The target is bacterial holo-[acyl-carrier-protein] synthase.

Target sequence: MTIVGMGTDLIEIDRMRQALARRGERLRQRLFTDREIAYCQAKRDPYPHYAARFAAKEAFFKALGSGWRGGLRWNEVEVVRTEMGKPTLALAGRVHQWAEARGIQEGNVQLSLTHSRDYALSTVIIHG

Starting minibinder sequence: LKLKNLGKNLKKGGDPEENIKKLFEEGGLDELMREVIKKAKTEEERTKLLNEYSDEILEELRKLGIKIKSYYIKPPPSAEEILEKIEKEQQ

In silico complex, binder last:
């Protein structure tokens, strides 16, 4: 077994809060799926959860060895939870096609995310 | 940064996929990640802690005989910078 790539991302939750407050619903929908928005908005404080998801998507793009590229949509990488509550990544659209062209399926991607009061940290490993 | 418990439930010679999945389950990376975010206070400290964090992960994977093809440990541009770029592309 080989680790194809690994990416990490650490973000200040307050920066995410400020960006989303300033830019409104349109930016939120650019970055997150409707399901992610519903999940985050159900929390007492949604911004740690938004920050963790943003960090997860960035970590995924970094794990592919190049980071985010124009033409790929952020909301085509979705943080989902299994029946057991474990977070994973679901890939759609052009992101799915791009990953598939590289031999990467959703089962090859592992995600861990956490947050404190001030920061969110996500780690992605892609294995083959 | 004192990150000694990462591999305690992993088994050398065991199924590599199972070991990787255990690393990403509760009680694996999450404790290490919590230490990183607890200690991160300045941009310089965040970068140093992320490097140490990544080195710990890579070392545990190497101990298990798992090869690592590539990795990225530099912090990306700030979320604000990325969001600004996304907004400009829409205009």
């Amino acid at each position: 077994m080989t680790i194809v790539g690994m990416g990490t991302d650490l973000i200040e939750i307050d920066r995410m809060r400020q960006a989303l407050a300033r830019r409104g619903e349109r930016l939120r929908q650019r970055l997150f799926t409707d399901r992610e928005i519903a999940y985050c908005q159900a929390k007492r404080d949604p911004y740690p959860h938004y920050a963790a998801r943003f960090a997860a998507k960035e970590a995924f793009f970094k794990a592919l060895g190049s980071g985010w590229r124009g033409g790929l949509r952020w909301n085509e990488v979705e943080v989902v939870r299994t029946e057991m509550g474990k977070p994973t990544l679901a890939l759609a659209g052009r992101v799915h096609q791009w990953a598939e062209a590289r031999g990467i399926q959703e089962g090859n991607v592992q995600l861990s995310l956490t947050h404190s009061r001030d920061y969110a940290l996500s780690t992605v490993i892609i294995h083959g | 940064l004192k990150l000694k418990n990462l591999g305690k439930n992993l088994k050398k010679g065991g199924d590599p996929e199972e070991n990787i999945k255990k690393l990403f389950e509760e009680g694996g990376l999450d404790e290490l990640m919590r230490e990183v975010i607890k200690k991160a206070k300045t941009e310089e400290e965040r970068t140093k802690l992320l490097n140490e964090y990544s080195d710990e992960i890579l070392e545990e994977l190497r101990k298990l005989g798992i090869k690592i093809k590539s990795y990225y440990i530099k912090p990306p541009p700030s979320a604000e910078e990325i969001l600004e770029k996304i907004e400009k592309e829409q205009q």

All structures and changes in binding described here are computed, not measured.

In the binder mutant L29P/L50Y, the replaced L29 of helix 2 grazes target S112, and L50 of helix 3 rests on target L10. Applied to the starting design, the pair is predicted to be highly detrimental to binding. No reliable pose emerges. Proline may disrupt the helix, or tyrosine may crowd the target's strand. The start remains the running best.

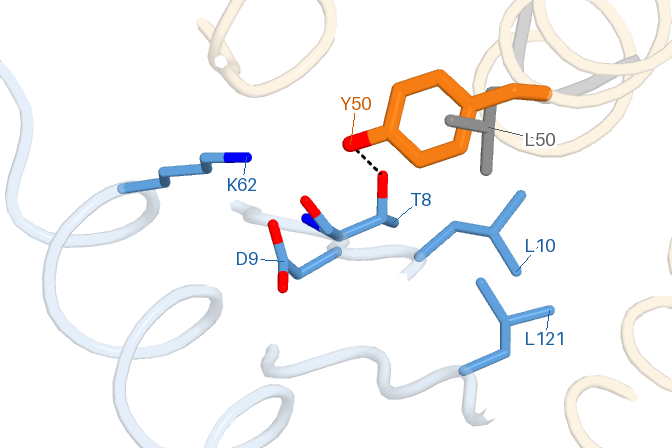
L50Y is shown near target T8, L10 and L121, with the old side chain gray, the new one orange and target residues blue. In every panel, a dashed line is a polar contact in that particular model; the text follows the consensus of the predictions, so the two can differ.

P16I/E87D changes a helix 1 proline lying against target M1 and a helix 4 glutamate salt-bridged to target R23. The computed result is weaker binding. I16 meets target M1 and T2, while the shorter D87 keeps the bridge without packing against the arginine. Binder I20 and Q90 also lose contacts, so thinner packing may be responsible.

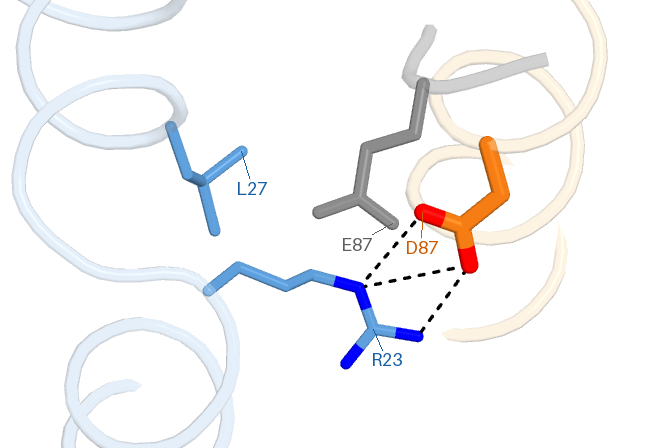
E87D is shown with target R23 and L27.

F24Q/S70P alters F24 of helix 1, which covers target Q110, L111, S112, T123 and I125, and a loop serine with no steady partner. With these mutations, the modelled binder plausibly binds far worse. Its placement becomes uncertain. A polar amide probably suits this partly hydrophobic sheet poorly, though proline could also distort the loop.

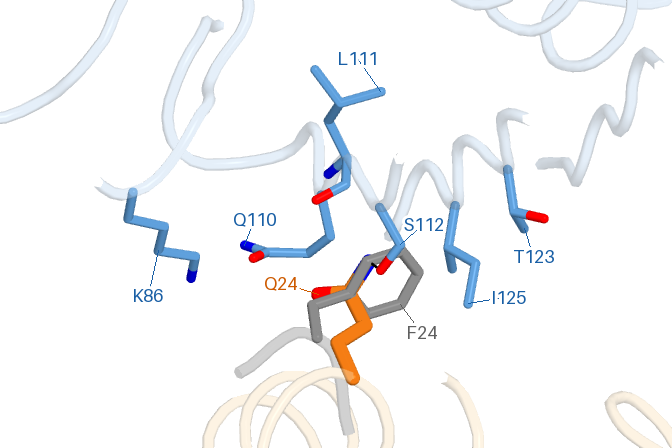
F24Q is shown with target Q110, S112, T123 and I125.

I86Y/E87Q lies in helix 4, where I86 touches target L31 and W74 and hydrogen-bonds through its backbone to R30, and E87 pairs with target R23. Predicted binding holds about level. Y86 lies on target L27 and R30, and Q87 still leans on R23. The salt bridge is apparently dispensable or compensated. Neither mutation is kept.

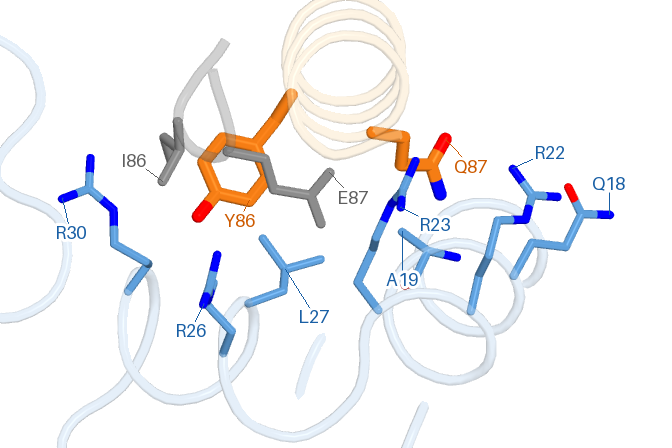
I86Y/E87Q is shown with target R23, L27 and R30, the old binder laid onto the new pose.

I20K/K41I/R46E/I66V spans several sites. Binder I20 sits against target M1, Q110 and H127, and binder I66 against target I3. Binder K41 skims target Y119, while R46 of helix 3 contacts target L10 and Y119 and pairs with E12. The set is predicted to be severely detrimental to binding. No dependable complex is obtained. Likely causes include charge on a packed position at 20 and repulsion between the new glutamate and target E12.

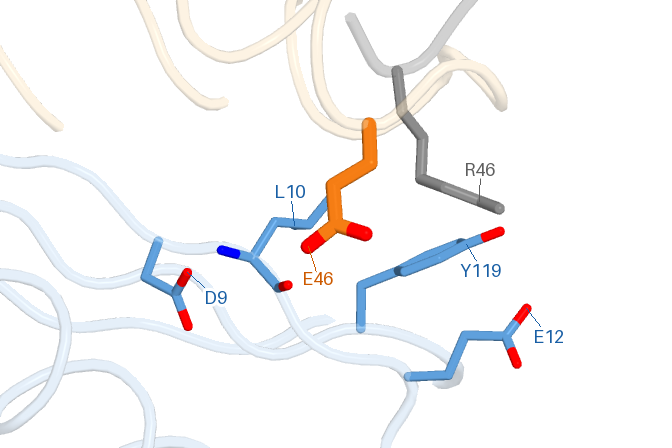
R46E is shown with target L10, E12 and Y119.

I20V/K41E/L58P/Y72S changes I20 and K41 again, along with L58 of helix 3, which rests on target M6, and loop residue Y72, which brushes it. Computation gives much weaker binding. The pose is unresolved. Proline within a helix is a natural suspect, but its effect is not isolated.

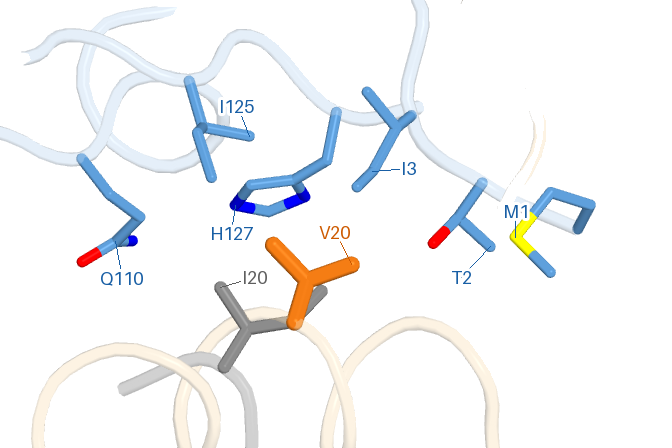
I20V is shown with target M1, Q110 and H127.

In E17S/L58I/L83V/E87W, the original residues touch, respectively, target M1 and H127, M6, F54, and R23. The modelled mutant plausibly binds about as well as the running best. S17 and I58 largely let go, whereas V83 meets target A19 and L27, and W87 spreads over target R23, L27 and R30. Gains may offset losses, and the set is not carried forward.

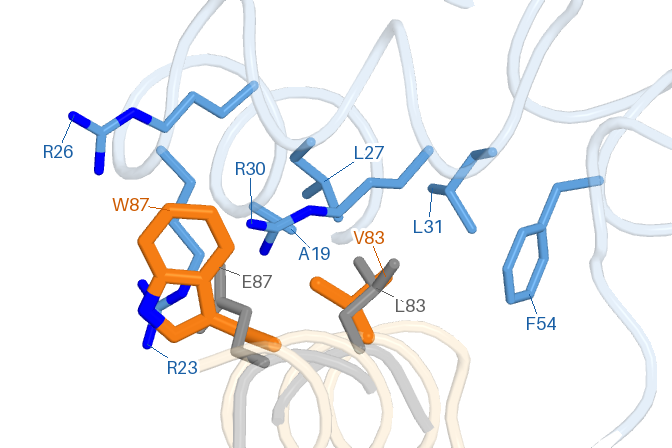
L83V/E87W is shown with target A19, R23, L27 and R30.

F24S/R34N/K69M/Y72Q replaces the sheet-covering F24 and loop residue K69, which touches target T2 and makes a backbone hydrogen bond with I3. Binder R34 only brushes target T114 and H115, as binder Y72 does target M6. Predicted binding worsens sharply. There is no trustworthy pose to inspect, although the result again suggests that position 24 needs nonpolar bulk.

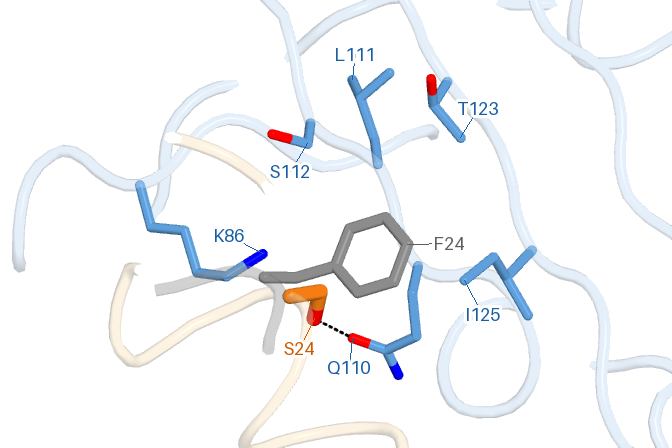
F24S is shown with target Q110, S112, T123 and I125.

E17K/K69G reverses a helix 1 charge beside target M1 and H127 and removes the side chain touching target T2. Applied to this binder, the pair is predicted to benefit binding. K17 lies against target G107 and H127, and G69 keeps the backbone bond to target I3, which needs no side chain. Binder L29 takes over target S112 and L113 from binder M33. Either mutation could drive the gain, and this mutant becomes the running best.

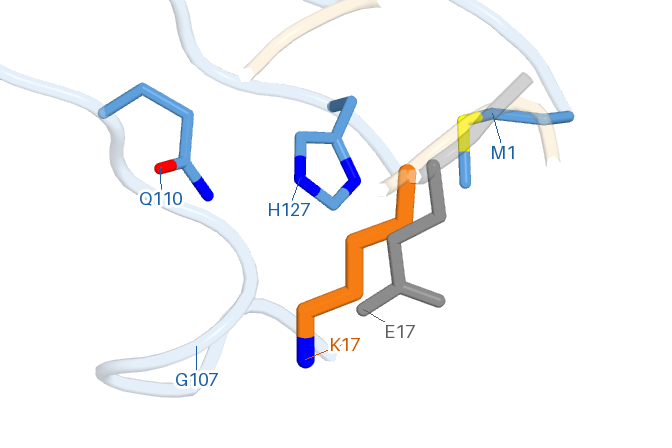
E17K is shown with target M1, G107 and H127.

V36M/K67Q changes a helix 2 valine resting on target L10 and a loop lysine that touches target T2 and bonds to the backbone of M1 and I3. Computed binding is far weaker. Q67 keeps the backbone bonds and hydrogen-bonds to target T2, but M36 only skims target L10 and L121. Binder L29 loses contacts, suggesting that helix 2 seats less well.

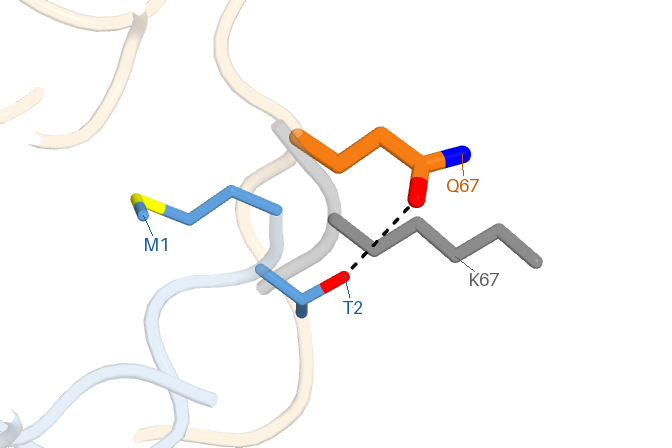
K67Q is shown with target M1 and T2.

In I37L/I66M/K85E/I86V, the isoleucines touch target Y119, I3 and W74, respectively, while K85 has no steady partner. The modelled mutant plausibly binds worse. L37 spreads across target T114 to S116 and Y119 to L121, M66 retains target I3, and V86 moves to target L27 and R30. Broader contact at 37 is thus no guarantee of improvement; losses at binder K21 and L29 may outweigh it.

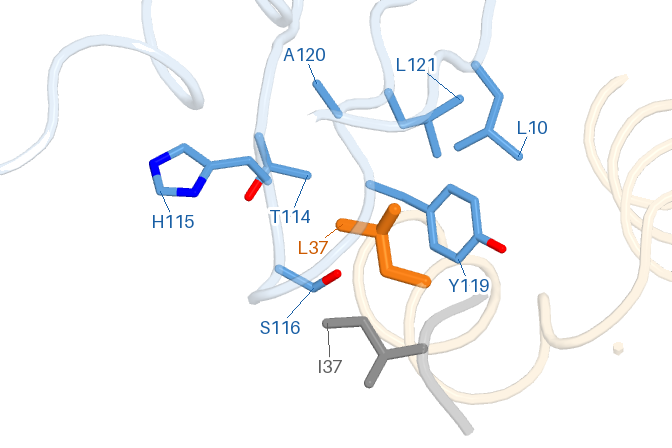
I37L is shown with target T114, H115, Y119 and L121, the old binder laid onto the new pose.

I66V/S78H/E84Y/E87W alters I66 on target I3, and S78 and E84, which graze target D9 and R15, respectively. In the running best, E87 pairs with target R15 and contacts A19 and R23. Predicted binding worsens greatly. V66 touches target M1 and I3, H78 and Y84 find no steady partner, and W87 lies on target R22. The lost bridge and reduced packing by binder L29 may both contribute.

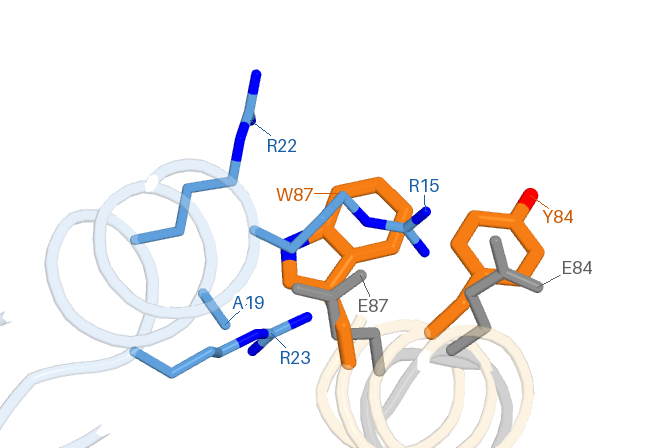
E84Y/E87W is shown with target R15, A19, R22 and R23.

S54V/E89M replaces a helix 3 serine that touches target M6 and hydrogen-bonds to T8, and a helix 4 glutamate salt-bridged to target R30. The pair is predicted to be strongly detrimental to binding. The pose shifts, with V54 on target M6 and M89 on target W74. Neither nonpolar side chain can supply the former polar links, which probably help align the binder.

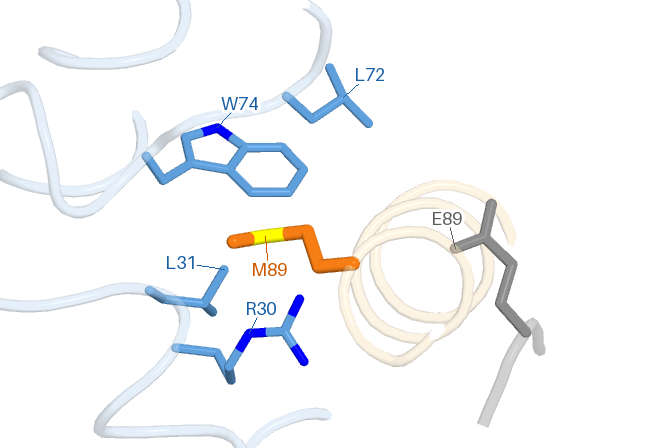
E89M is shown with target R30 and W74, the old binder laid onto the new pose.

F24T/S78N changes the phenylalanine on the target's sheet and the loop serine near target D9. The calculation yields weaker binding. T24 hardly reaches the sheet, while N78 hydrogen-bonds to target K62 and, through its backbone, to D9. These bonds apparently fail to repay the lost hydrophobic cover.

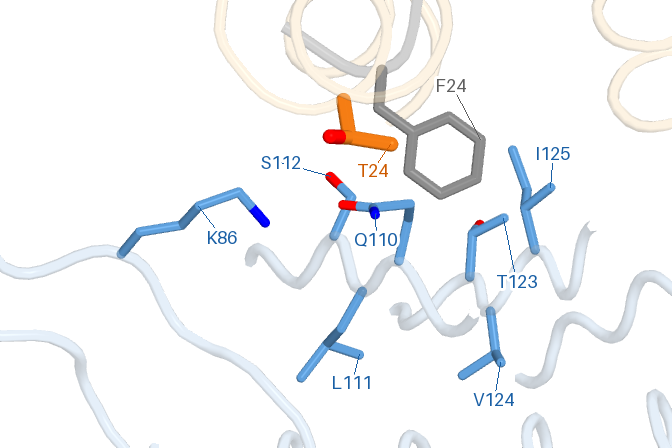
F24T is shown with target Q110, L111, S112 and I125.

R46K/E87G replaces the arginine now resting on target Y119 and the glutamate paired with target R15. So modified, the modelled binder plausibly binds much worse. K46 touches target L10 and Y119, but G87 retains only a backbone bond to target R23. Glycine may loosen helix 4, and lysine may be an imperfect substitute for arginine.

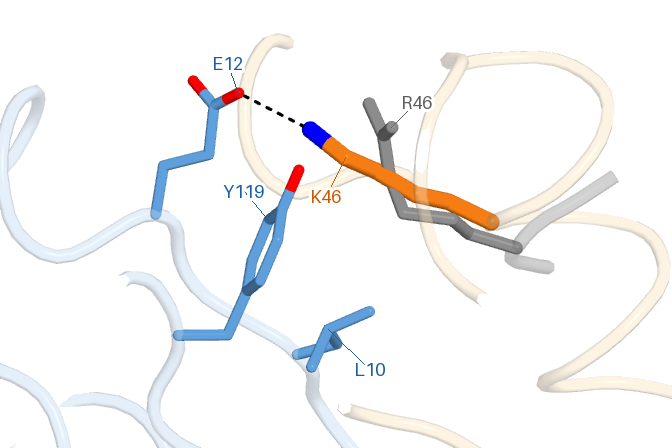
R46K is shown with target L10, E12 and Y119.

In I37A/Y72Q/A79L/K85F, the original I37 touches target Y119, Y72 grazes target G65, and K85 lacks a steady partner. A79 of helix 4 sits against target I11, F54 and E58, with a backbone bond to D9. Predicted binding improves. L79 reaches target M16, A19 and F54, and F85 meets target W68; A37 disengages and Q72 stays peripheral. Added hydrophobic packing by helix 4 is a likely reason, though no mutation is isolated. All four enter the running best.

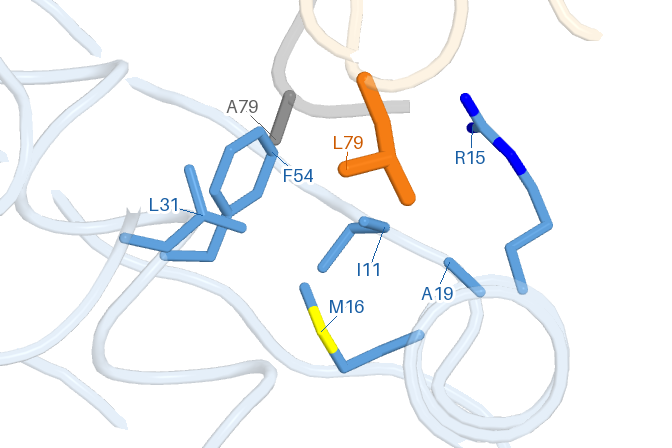
A79L is shown with target M16, A19 and F54, the old binder laid onto the new pose.

F24L/E87Y replaces the ring spanning target Q110 to S112 and T123 to I125, and the glutamate now paired with target R23. Computed binding is tighter. L24 retains target Q110 and I125 and hydrogen-bonds through its backbone to S112, while binder I20 gains target I125. Y87 has no steady contact, leaving its role unexplained. Leucine may preserve nonpolar cover while letting helix 1 settle differently. Both mutations are kept.

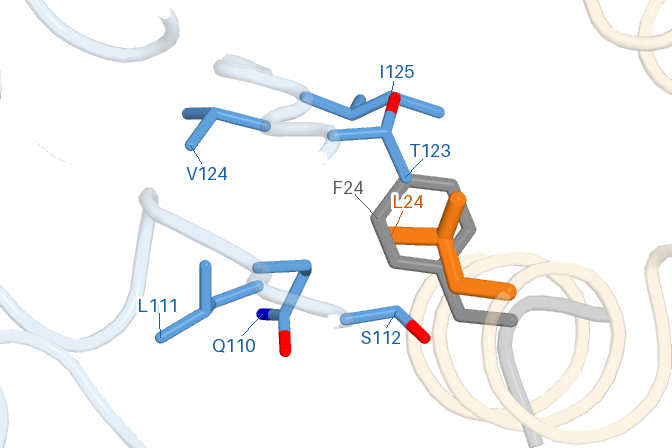
F24L is shown with target Q110, S112 and I125.

The overall best design carries E17K/F24L/I37A/K69G/Y72Q/A79L/K85F/E87Y. Its interface is modelled with confidence, and it is predicted to bind far better than the start.

Final sequence: LKLKNLGKNLKKGGDPKENIKKLLEEGGLDELMREVAKKAKTEEERTKLLNEYSDEILEELRKLGIKIGSYQIKPPPSLEEILEFIYKEQQ

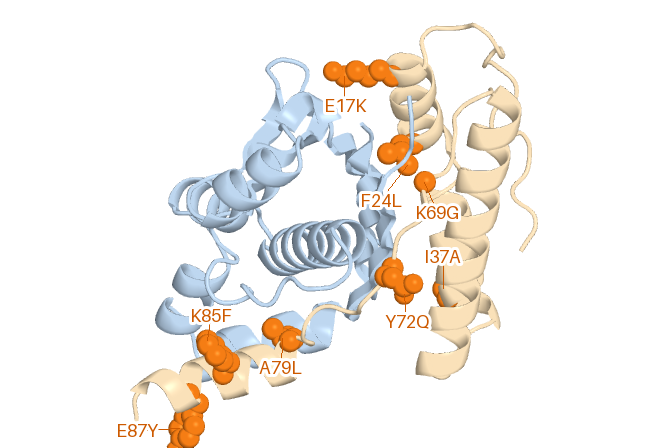
The final complex is shown with the target pale blue, the binder pale orange and side chains that differ from the start as orange spheres.

Because the mutations come in groups, preferences at single positions are inferences. The predictions favor nonpolar cover of the target's sheet, supplied by binder I20 and L24 in helix 1, L29, M33 and V36 in helix 2, and L50, Y53 and I57 in helix 3. Position 24 appears to need hydrophobic bulk, but not a ring. Helix 4 does well with L79 and I82 around target F54, and lysine suits position 17 beside target G107 and H127.

Among polar features, the predictions favor binder R46 near target E12, a small hydrogen-bonding residue at 54 for target T8, and an acid at 89 for target R30. Binder positions 67 and 69 hold the target's N-terminal segment through backbone bonds, whereas a salt bridge at 87 appears optional. The predictions argue against polar replacements at 24, charge at 20, an acid at 46, nonpolar replacements at 54 and 89 together, and proline or glycine introduced into the contacting helices.